Student: The target is a DNA primase/nucleoside triphosphatase C-terminal domain-containing protein: MSASHFQQFLTEATASDPSGDSPLGPDCLYGLYVSWAELHGLTPKPDQAFRAGMLRCGVDIRNSRLRMKGPAAADYILSSYPAVA

The starting antibody Fv, numbered sequentially along each chain: VH: EVQLVQSGAEVKKPGASVKVSCKASGYTFRRGIYHWVRQAPGQGLEWIGGIVPLFDLTKYRQKFQGRVTMTADTSTSTVYMELSSLRSEDTAVYYCARNASLLFSPTAGTYLAVWGQGTLVTVSS VL: DVQVTQSPSSLSASVGDRVTITCRSSQSLLKNNGRNHLSWYLHKPGKAPQLLIYEVSNRASGVPDRFSGSGSGTDFTLTISSLQPEDFATYYCMQDYRATKTFGQGTKVEIK

Structure prediction before any mutation:
Amino acid sequence: MSASHFQQFLTEATASDPSGDSPLGPDCLYGLYVSWAELHGLTPKPDQAFRAGMLRCGVDIRNSRLRMKGPAAADYILSSYPAVA
Amino acid sequence: EVQLVQSGAEVKKPGASVKVSCKASGYTFRRGIYHWVRQAPGQGLEWIGGIVPLFDLTKYRQKFQGRVTMTADTSTSTVYMELSSLRSEDTAVYYCARNASLLFSPTAGTYLAVWGQGTLVTVSS
Amino acid sequence: DVQVTQSPSSLSASVGDRVTITCRSSQSLLKNNGRNHLSWYLHKPGKAPQLLIYEVSNRASGVPDRFSGSGSGTDFTLTISSLQPEDFATYYCMQDYRATKTFGQGTKVEIK
Repeated sequence: MSASHFQQFLTEATASDPSGDSPLGPDCLYGLYVSWAELHGLTPKPDQAFRAGMLRCGVDIRNSRLRMKGPAAADYILSSYPAVA
Repeated sequence: EVQLVQSGAEVKKPGASVKVSCKASGYTFRRGIYHWVRQAPGQGLEWIGGIVPLFDLTKYRQKFQGRVTMTADTSTSTVYMELSSLRSEDTAVYYCARNASLLFSPTAGTYLAVWGQGTLVTVSS
Repeated sequence: DVQVTQSPSSLSASVGDRVTITCRSSQSLLKNNGRNHLSWYLHKPGKAPQLLIYEVSNRASGVPDRFSGSGSGTDFTLTISSLQPEDFATYYCMQDYRATKTFGQGTKVEIK
């Protein structure tokens, strides 16, 4: 399917966090994706499709080693309530 | 209890800048999410922007983009709002506020539960 | 930006009256998790705004039970069942659906 859609999300809204200082749980990662999609004027894919897309991008959503960044992170935090899952 | 204590009133001329401070009590400052809201005379409440110290993230309302800068100083548990190129219509009481919940708390809340006492900024010639 | 509009802009009432204020949003405030991102604040001159109601219908700590909220999606109501002298103030709804917050224009509740 569109690997570039989810890969673009990962590139723009996340960065590597190998130390795990700022962990992104599955709900937070999806929430961040929803914010990213909406900022681009896109309809977010449903959670199940998102989880499949992350798997295809090589992301383990239960231990992503990713931190949030950029405009999508600001939108997500200020409009949502991130939790460590 | 969390309290937000703001700096004192300011009088400025048009074209100047103002920097208002908001000191948060407690040792969870970095996990807080802070906002600035103003009320001009005879007007309603207006959100200016927010800051997330833990991730060094800011978001400003579009009308203030380019004139407002929000910063945080973890060592003093203080957030700042600086507004430049002041105009008479920037005369207002400026409030800082914090989300009900901290980042990574099990209870969620993006509504503004904690408010500072307000800082009057007067812009006059 | 998501806009919210209050009605009425002002009203005159007596102690003991039932007061109803409406807030309408330009889009649904209901998120996927079933939560509506609408809150109500009380504001008196010279004082900081005070949270009254969060997530449509939940009273903040210390808020008397004469204050209630209802609604979903785009239409929301704040009700004061029996107005008290300390309730004369300006009331604001606020949406926090996206990062940019917007307040309604306010409803001033005055002594008749």

Tutor: Every structure and binding outcome we discuss is a computed prediction, not a measurement.

Student: If we swap in heavy-chain A108S, does the binder hold onto the target any differently?

Tutor: Not really; predicted binding is about the same. Alanine and serine are both small, and either rests against target Y81 from CDR-H3. We keep the starting design.

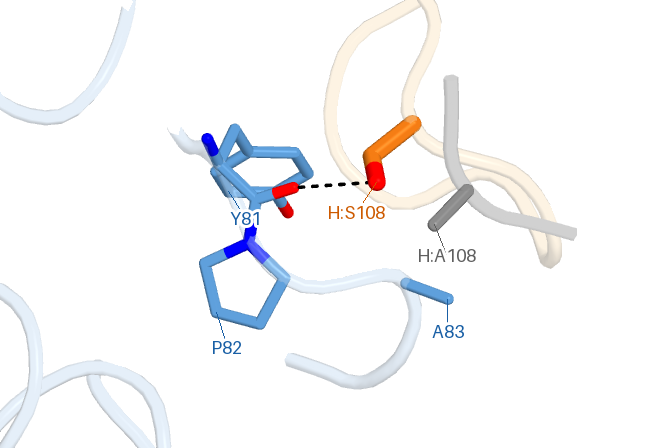
Heavy-chain A108S near target Y81, P82 and A83, with the old side chain gray, the new one orange and target residues blue. Throughout, dashed lines are the polar contacts of just the one model drawn; the discussion ignores those that don't recur across predictions.

Student: What's the likely effect of heavy-chain L102F?

Tutor: Likely no real change, so leucine stays. Neither side chain at this CDR-H3 position steadily touches the target, although heavy-chain F104 now reaches target A85.

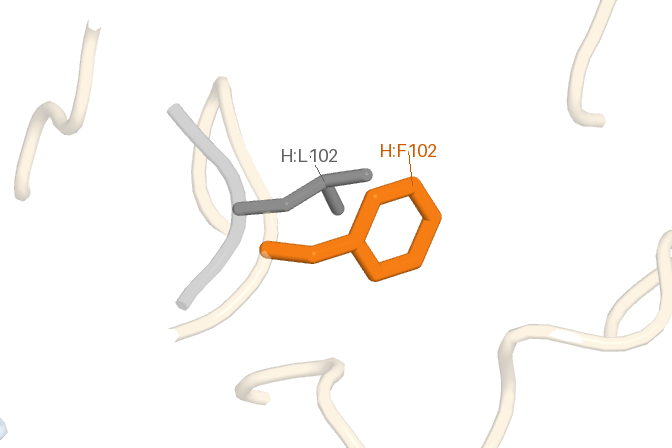
Heavy-chain L102F, with no target residue close enough to draw.

Student: Would heavy-chain V52M/T107F with light-chain D96T hold the target more firmly?

Tutor: No, less firmly, by the prediction. Heavy-chain M52 in CDR-H2 meets target I77 as valine does, heavy-chain F107 gains target S80, and light-chain position 96 still only grazes target S79. Heavy-chain L103 loses target I77, which may contribute, but the trial isolates no single change. None is kept.

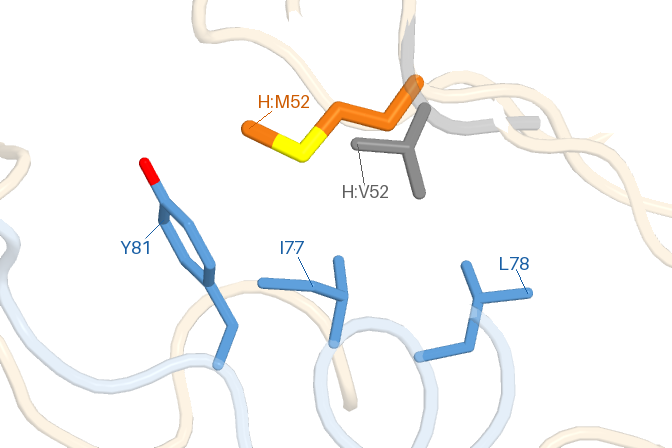
Heavy-chain V52M beside target I77, L78 and Y81.

Student: I need something at least as good as the best design so far. Does light-chain K101R clear that bar?

Tutor: Yes, it is predicted to match it, without replacing it. Lysine and arginine are both long hydrogen-bond donors, and either reaches from CDR-L3 to the backbone of target L78.

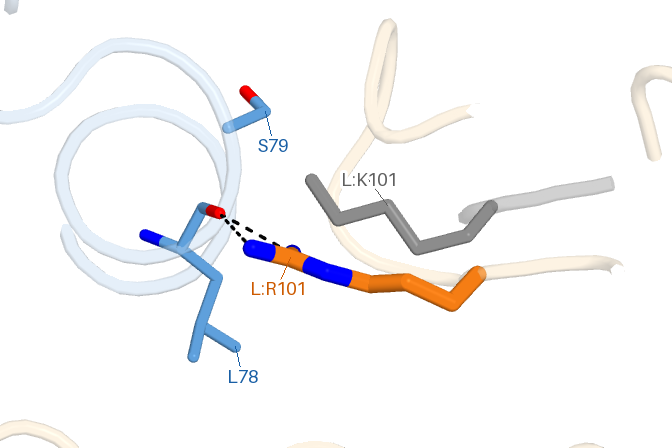
Light-chain K101R beside target L78 and S79.

Student: Does swapping in light-chain K101G alter the hold?

Tutor: Yes, the modelled hold weakens. Glycine has no side chain, and the hydrogen bond to target L78 disappears. New heavy-chain contacts with target Y81 apparently don't compensate, so lysine stays.

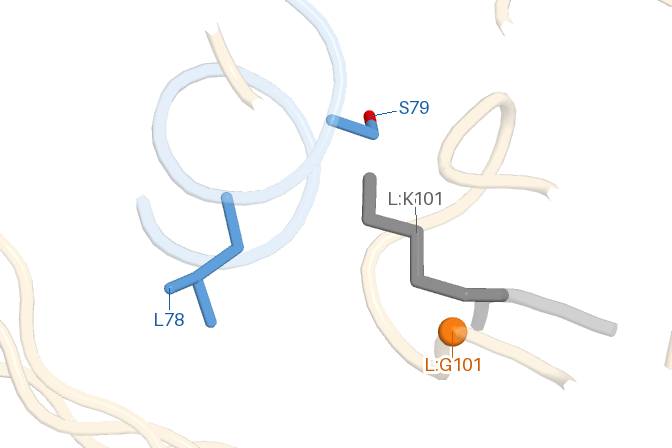
Light-chain K101G beside target L78 and S79.

Student: What should I expect from heavy-chain F55Y?

Tutor: Little change in predicted binding. Either ring lies against target M68 and I77 from CDR-H2. Tyrosine gives up target S22, while heavy-chain L57 picks up target K69. We still keep the starting design.

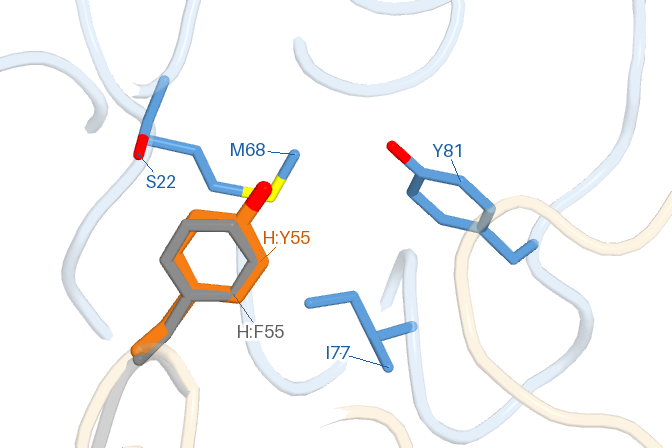
Heavy-chain F55Y among target S22, M68, I77 and Y81.

Student: Would heavy-chain L102D/L103D with light-chain N32Y give a firmer hold?

Tutor: Yes, a firmer one is predicted, making this the best design so far. In CDR-L1, asparagine has no steady partner, whereas tyrosine settles against target Y30, G31 and V34. A glycine on a helix plausibly leaves room for a broad ring. Heavy-chain position 102 remains without a stable contact, and heavy-chain D103 only brushes target Y81, giving up leucine's packing on target I77 and P82. Target Y81 also gains a backbone hydrogen bond with heavy-chain R31 and packing from heavy-chain I33. The new tyrosine is a tempting explanation, but the changes arrive together, and all carry forward.

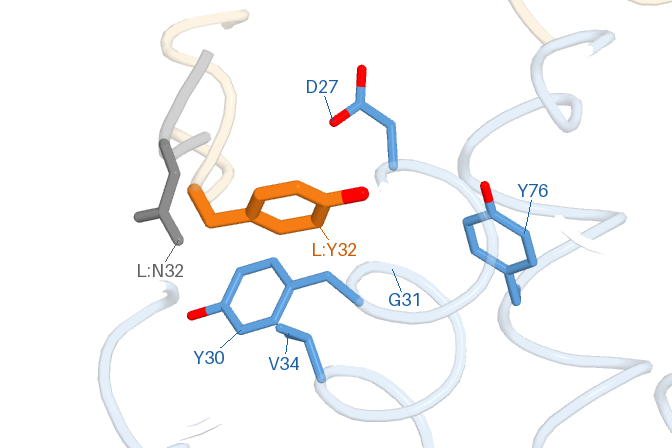
Light-chain N32Y near target D27, Y30, G31, V34 and Y76.

Student: Does adding heavy-chain S101I/T110M and light-chain D96Q at least match that design?

Tutor: No, it is predicted to fall short and is dropped. Heavy-chain T110 in CDR-H3 fits against target L78, S79 and Y81; methionine keeps only S79, perhaps because it is too long. The other changed positions make little or no contact either way, and heavy-chain R31 and I33 lose target Y81.

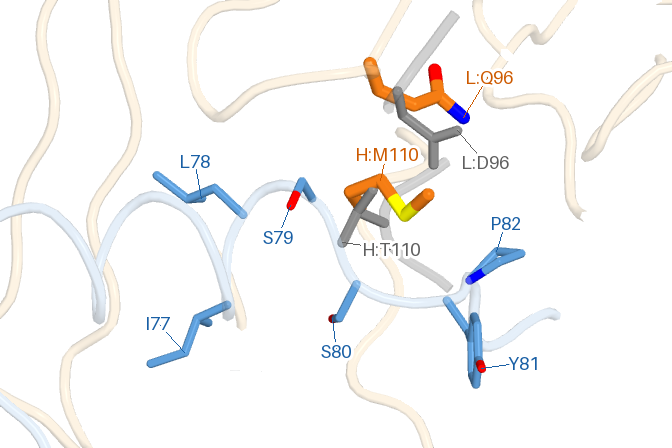
Heavy-chain T110M and light-chain D96Q along target I77 through P82.

Student: If we swap in heavy-chain F55G/G109P and light-chain R98K, does the hold differ?

Tutor: Yes, predicted binding is far worse, so we discard them. Beforehand, heavy-chain F55 rests on target I77, heavy-chain G109 skims target Y81, and light-chain R98 in CDR-L3 forms salt bridges with target E38 and D75. Afterward, the binder can't be placed reliably. Removing a ring, stiffening a loop or shortening a charged side chain could each be responsible.

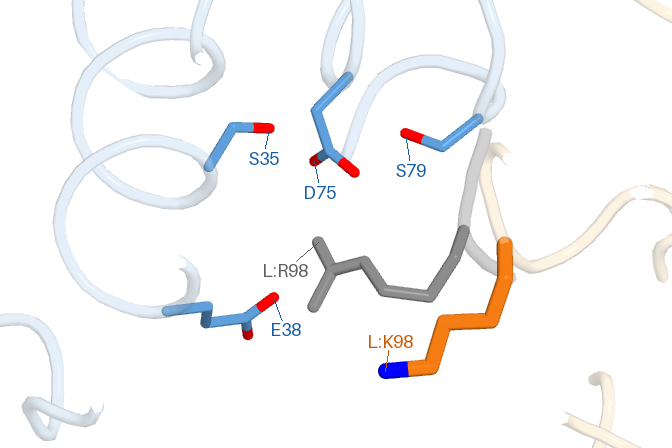
Light-chain R98K near target S35, E38, D75 and S79.

Student: What's the likely effect of heavy-chain A108P?

Tutor: A predicted gain in binding, so proline joins the best design so far. Like alanine, it lies against target Y81, while light-chain H37 loses a hydrogen bond to the backbone of target S79. The contacts don't explain the gain; proline may steady CDR-H3 in a useful shape.

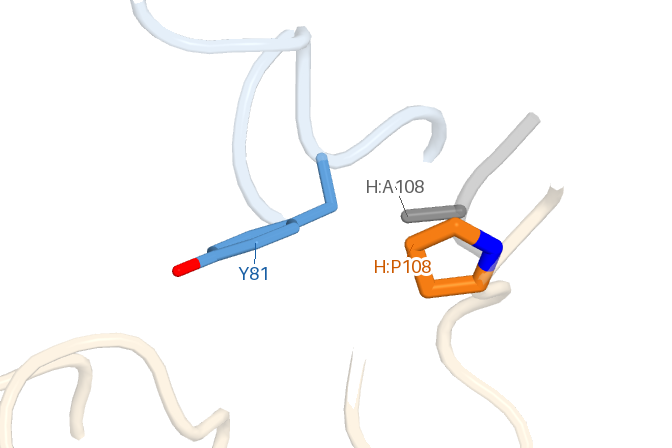
Heavy-chain A108P beside target Y81.

Student: With heavy-chain T110Y, would that binder hold on more firmly?

Tutor: No, far less firmly in the prediction, so threonine stays. It now hydrogen-bonds to the backbone of target L78 and nestles against L78 and S79. Tyrosine lies on target S79 and S80 and loses that bond, suggesting its ring is too bulky here.

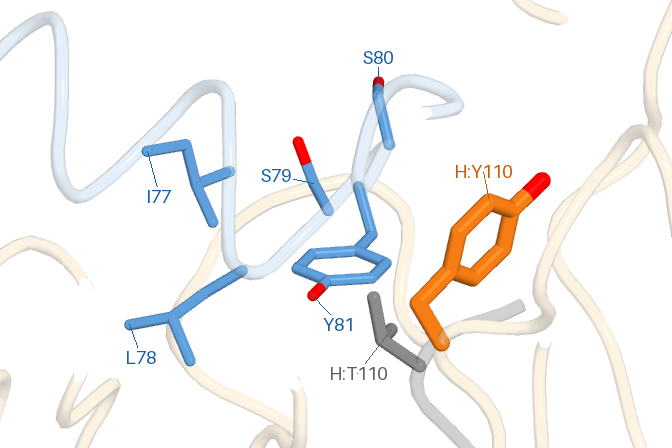
Heavy-chain T110Y along target I77 through Y81.

Student: Is heavy-chain T110G at least as good as the best design so far?

Tutor: No, its computed binding falls short. Glycine loses the hydrogen bond and only grazes target L78, S79 and S80. We keep threonine, which seems to offer both a suitable size and a well-placed hydroxyl.

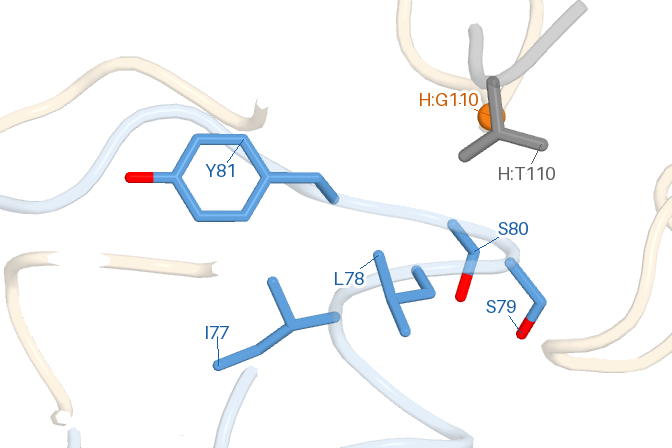
Heavy-chain T110G along target I77 through Y81.

Student: Does the binder hold on any differently with heavy-chain R31F?

Tutor: Yes, the predicted hold is much weaker, so arginine stays. This CDR-H1 position keeps its backbone hydrogen bond to target Y81, so the contacts leave the loss unexplained. Arginine's charge or polarity might matter.

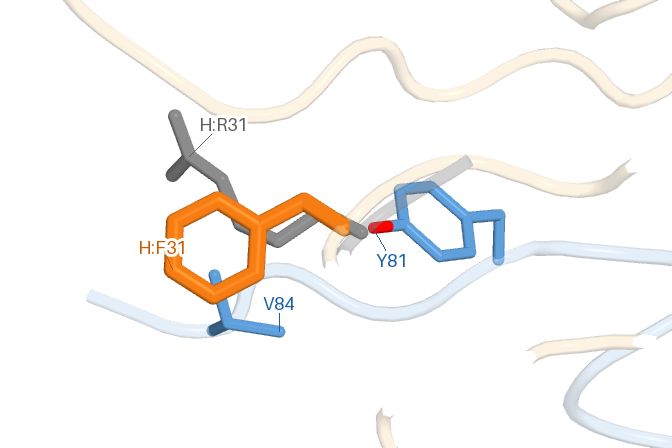
Heavy-chain R31F near target Y81 and V84.

Student: What are heavy-chain I33N and light-chain Y32S/H37N likely to do together?

Tutor: They are expected to weaken binding, and aren't kept. Light-chain S32 loses tyrosine's contact with target Y30, G31 and V34, while heavy-chain position 33 in CDR-H1 trades target Y81 for L78. Light-chain N37 gains a hydrogen bond to the backbone of target S79. The lost packing may outweigh the gains, though we can't separate the changes.

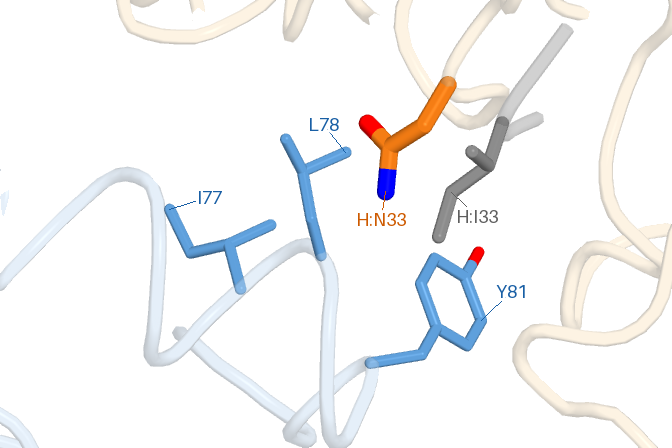
Heavy-chain I33N beside target I77, L78 and Y81.

Student: Would heavy-chain D102L/P108A with light-chain Y32N tighten the hold?

Tutor: No, the modelled hold is far looser, so we reject these reversions. The binder shifts, light-chain N32 loses the target helix, and light-chain Y97 loses its hydrogen bond to target E38. Heavy-chain A108 still meets target Y81, but heavy-chain position 102 no longer brushes it. Only heavy-chain L103D remains of the kept changes, so it apparently can't supply the improvement alone.

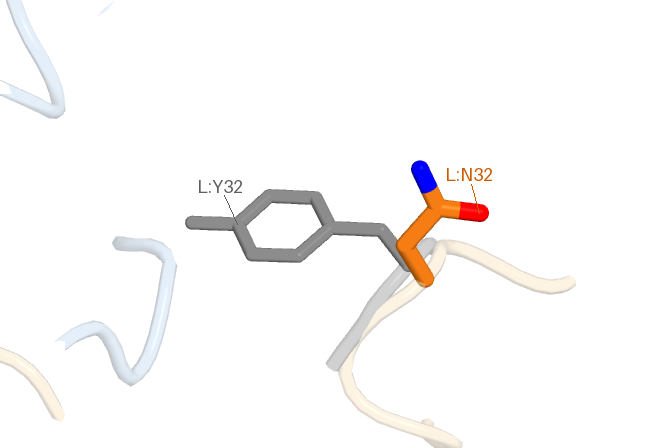
Light-chain Y32N, with the old binder laid onto the new pose and no target residue close enough to draw.

Student: Does heavy-chain F55L meet the bar of the best design so far?

Tutor: Yes, it roughly matches it in the prediction, though phenylalanine stays. Leucine also covers target I77, so a ring seems unnecessary. Heavy-chain V52 loses target I77 and L78, while heavy-chain T110 gains target Y81.

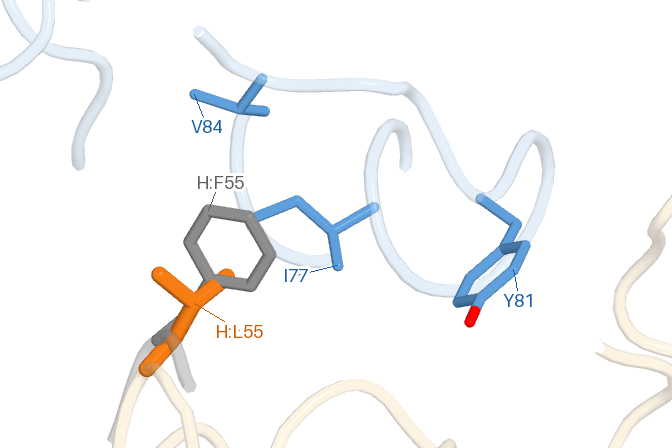
Heavy-chain F55L near target I77, Y81 and V84.

Student: If we swap in heavy-chain R31N/T107S/T110G, does the hold change?

Tutor: Yes, it is predicted to weaken, so none is kept. Heavy-chain N31 loses the backbone bond to target Y81, and heavy-chain G110 loses the bond to target L78, although heavy-chain S107 newly touches Y81. Since heavy-chain T110G is unfavorable alone, it probably contributes here.

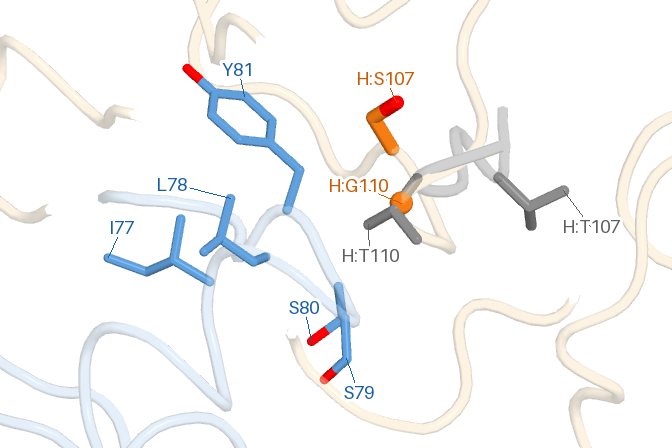
Heavy-chain T107S/T110G along target I77 through Y81.

Student: Which design is best overall?

Tutor: The one with heavy-chain L102D/L103D/A108P and light-chain N32Y. It is predicted to bind far better than the start, with moderate confidence in its interface: VH: EVQLVQSGAEVKKPGASVKVSCKASGYTFRRGIYHWVRQAPGQGLEWIGGIVPLFDLTKYRQKFQGRVTMTADTSTSTVYMELSSLRSEDTAVYYCARNASDDFSPTPGTYLAVWGQGTLVTVSS VL: DVQVTQSPSSLSASVGDRVTITCRSSQSLLKYNGRNHLSWYLHKPGKAPQLLIYEVSNRASGVPDRFSGSGSGTDFTLTISSLQPEDFATYYCMQDYRATKTFGQGTKVEIK

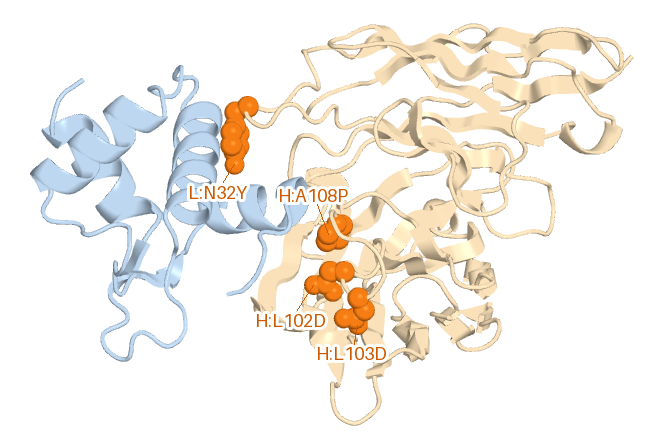
The final complex, with the target pale blue, the binder pale orange and side chains differing from the start as orange spheres.

Student: What does this target want from a binder?

Tutor: The predictions favor nonpolar cover for target I77 and L78, supplied by heavy-chain V52, F55 and L57, with leucine also tolerated at 55. The backbone of target L78 takes hydrogen bonds from compact heavy-chain T110 and a long donor, lysine or arginine, at light-chain 101. Target Y81 is met by heavy-chain R31, I33 and P108, where proline is preferred to alanine.

Acidic target E38 and D75 pair with positively charged light-chain R98, supported by hydrogen bonds from light-chain Y97 and the backbone of light-chain A99. An aromatic at light-chain 32 appears to suit target Y30, G31 and V34, though neither light-chain 32 nor 98 is changed alone.

The predictions argue against glycine at light-chain 101, glycine or bulky residues at heavy-chain 110, and phenylalanine at heavy-chain 31.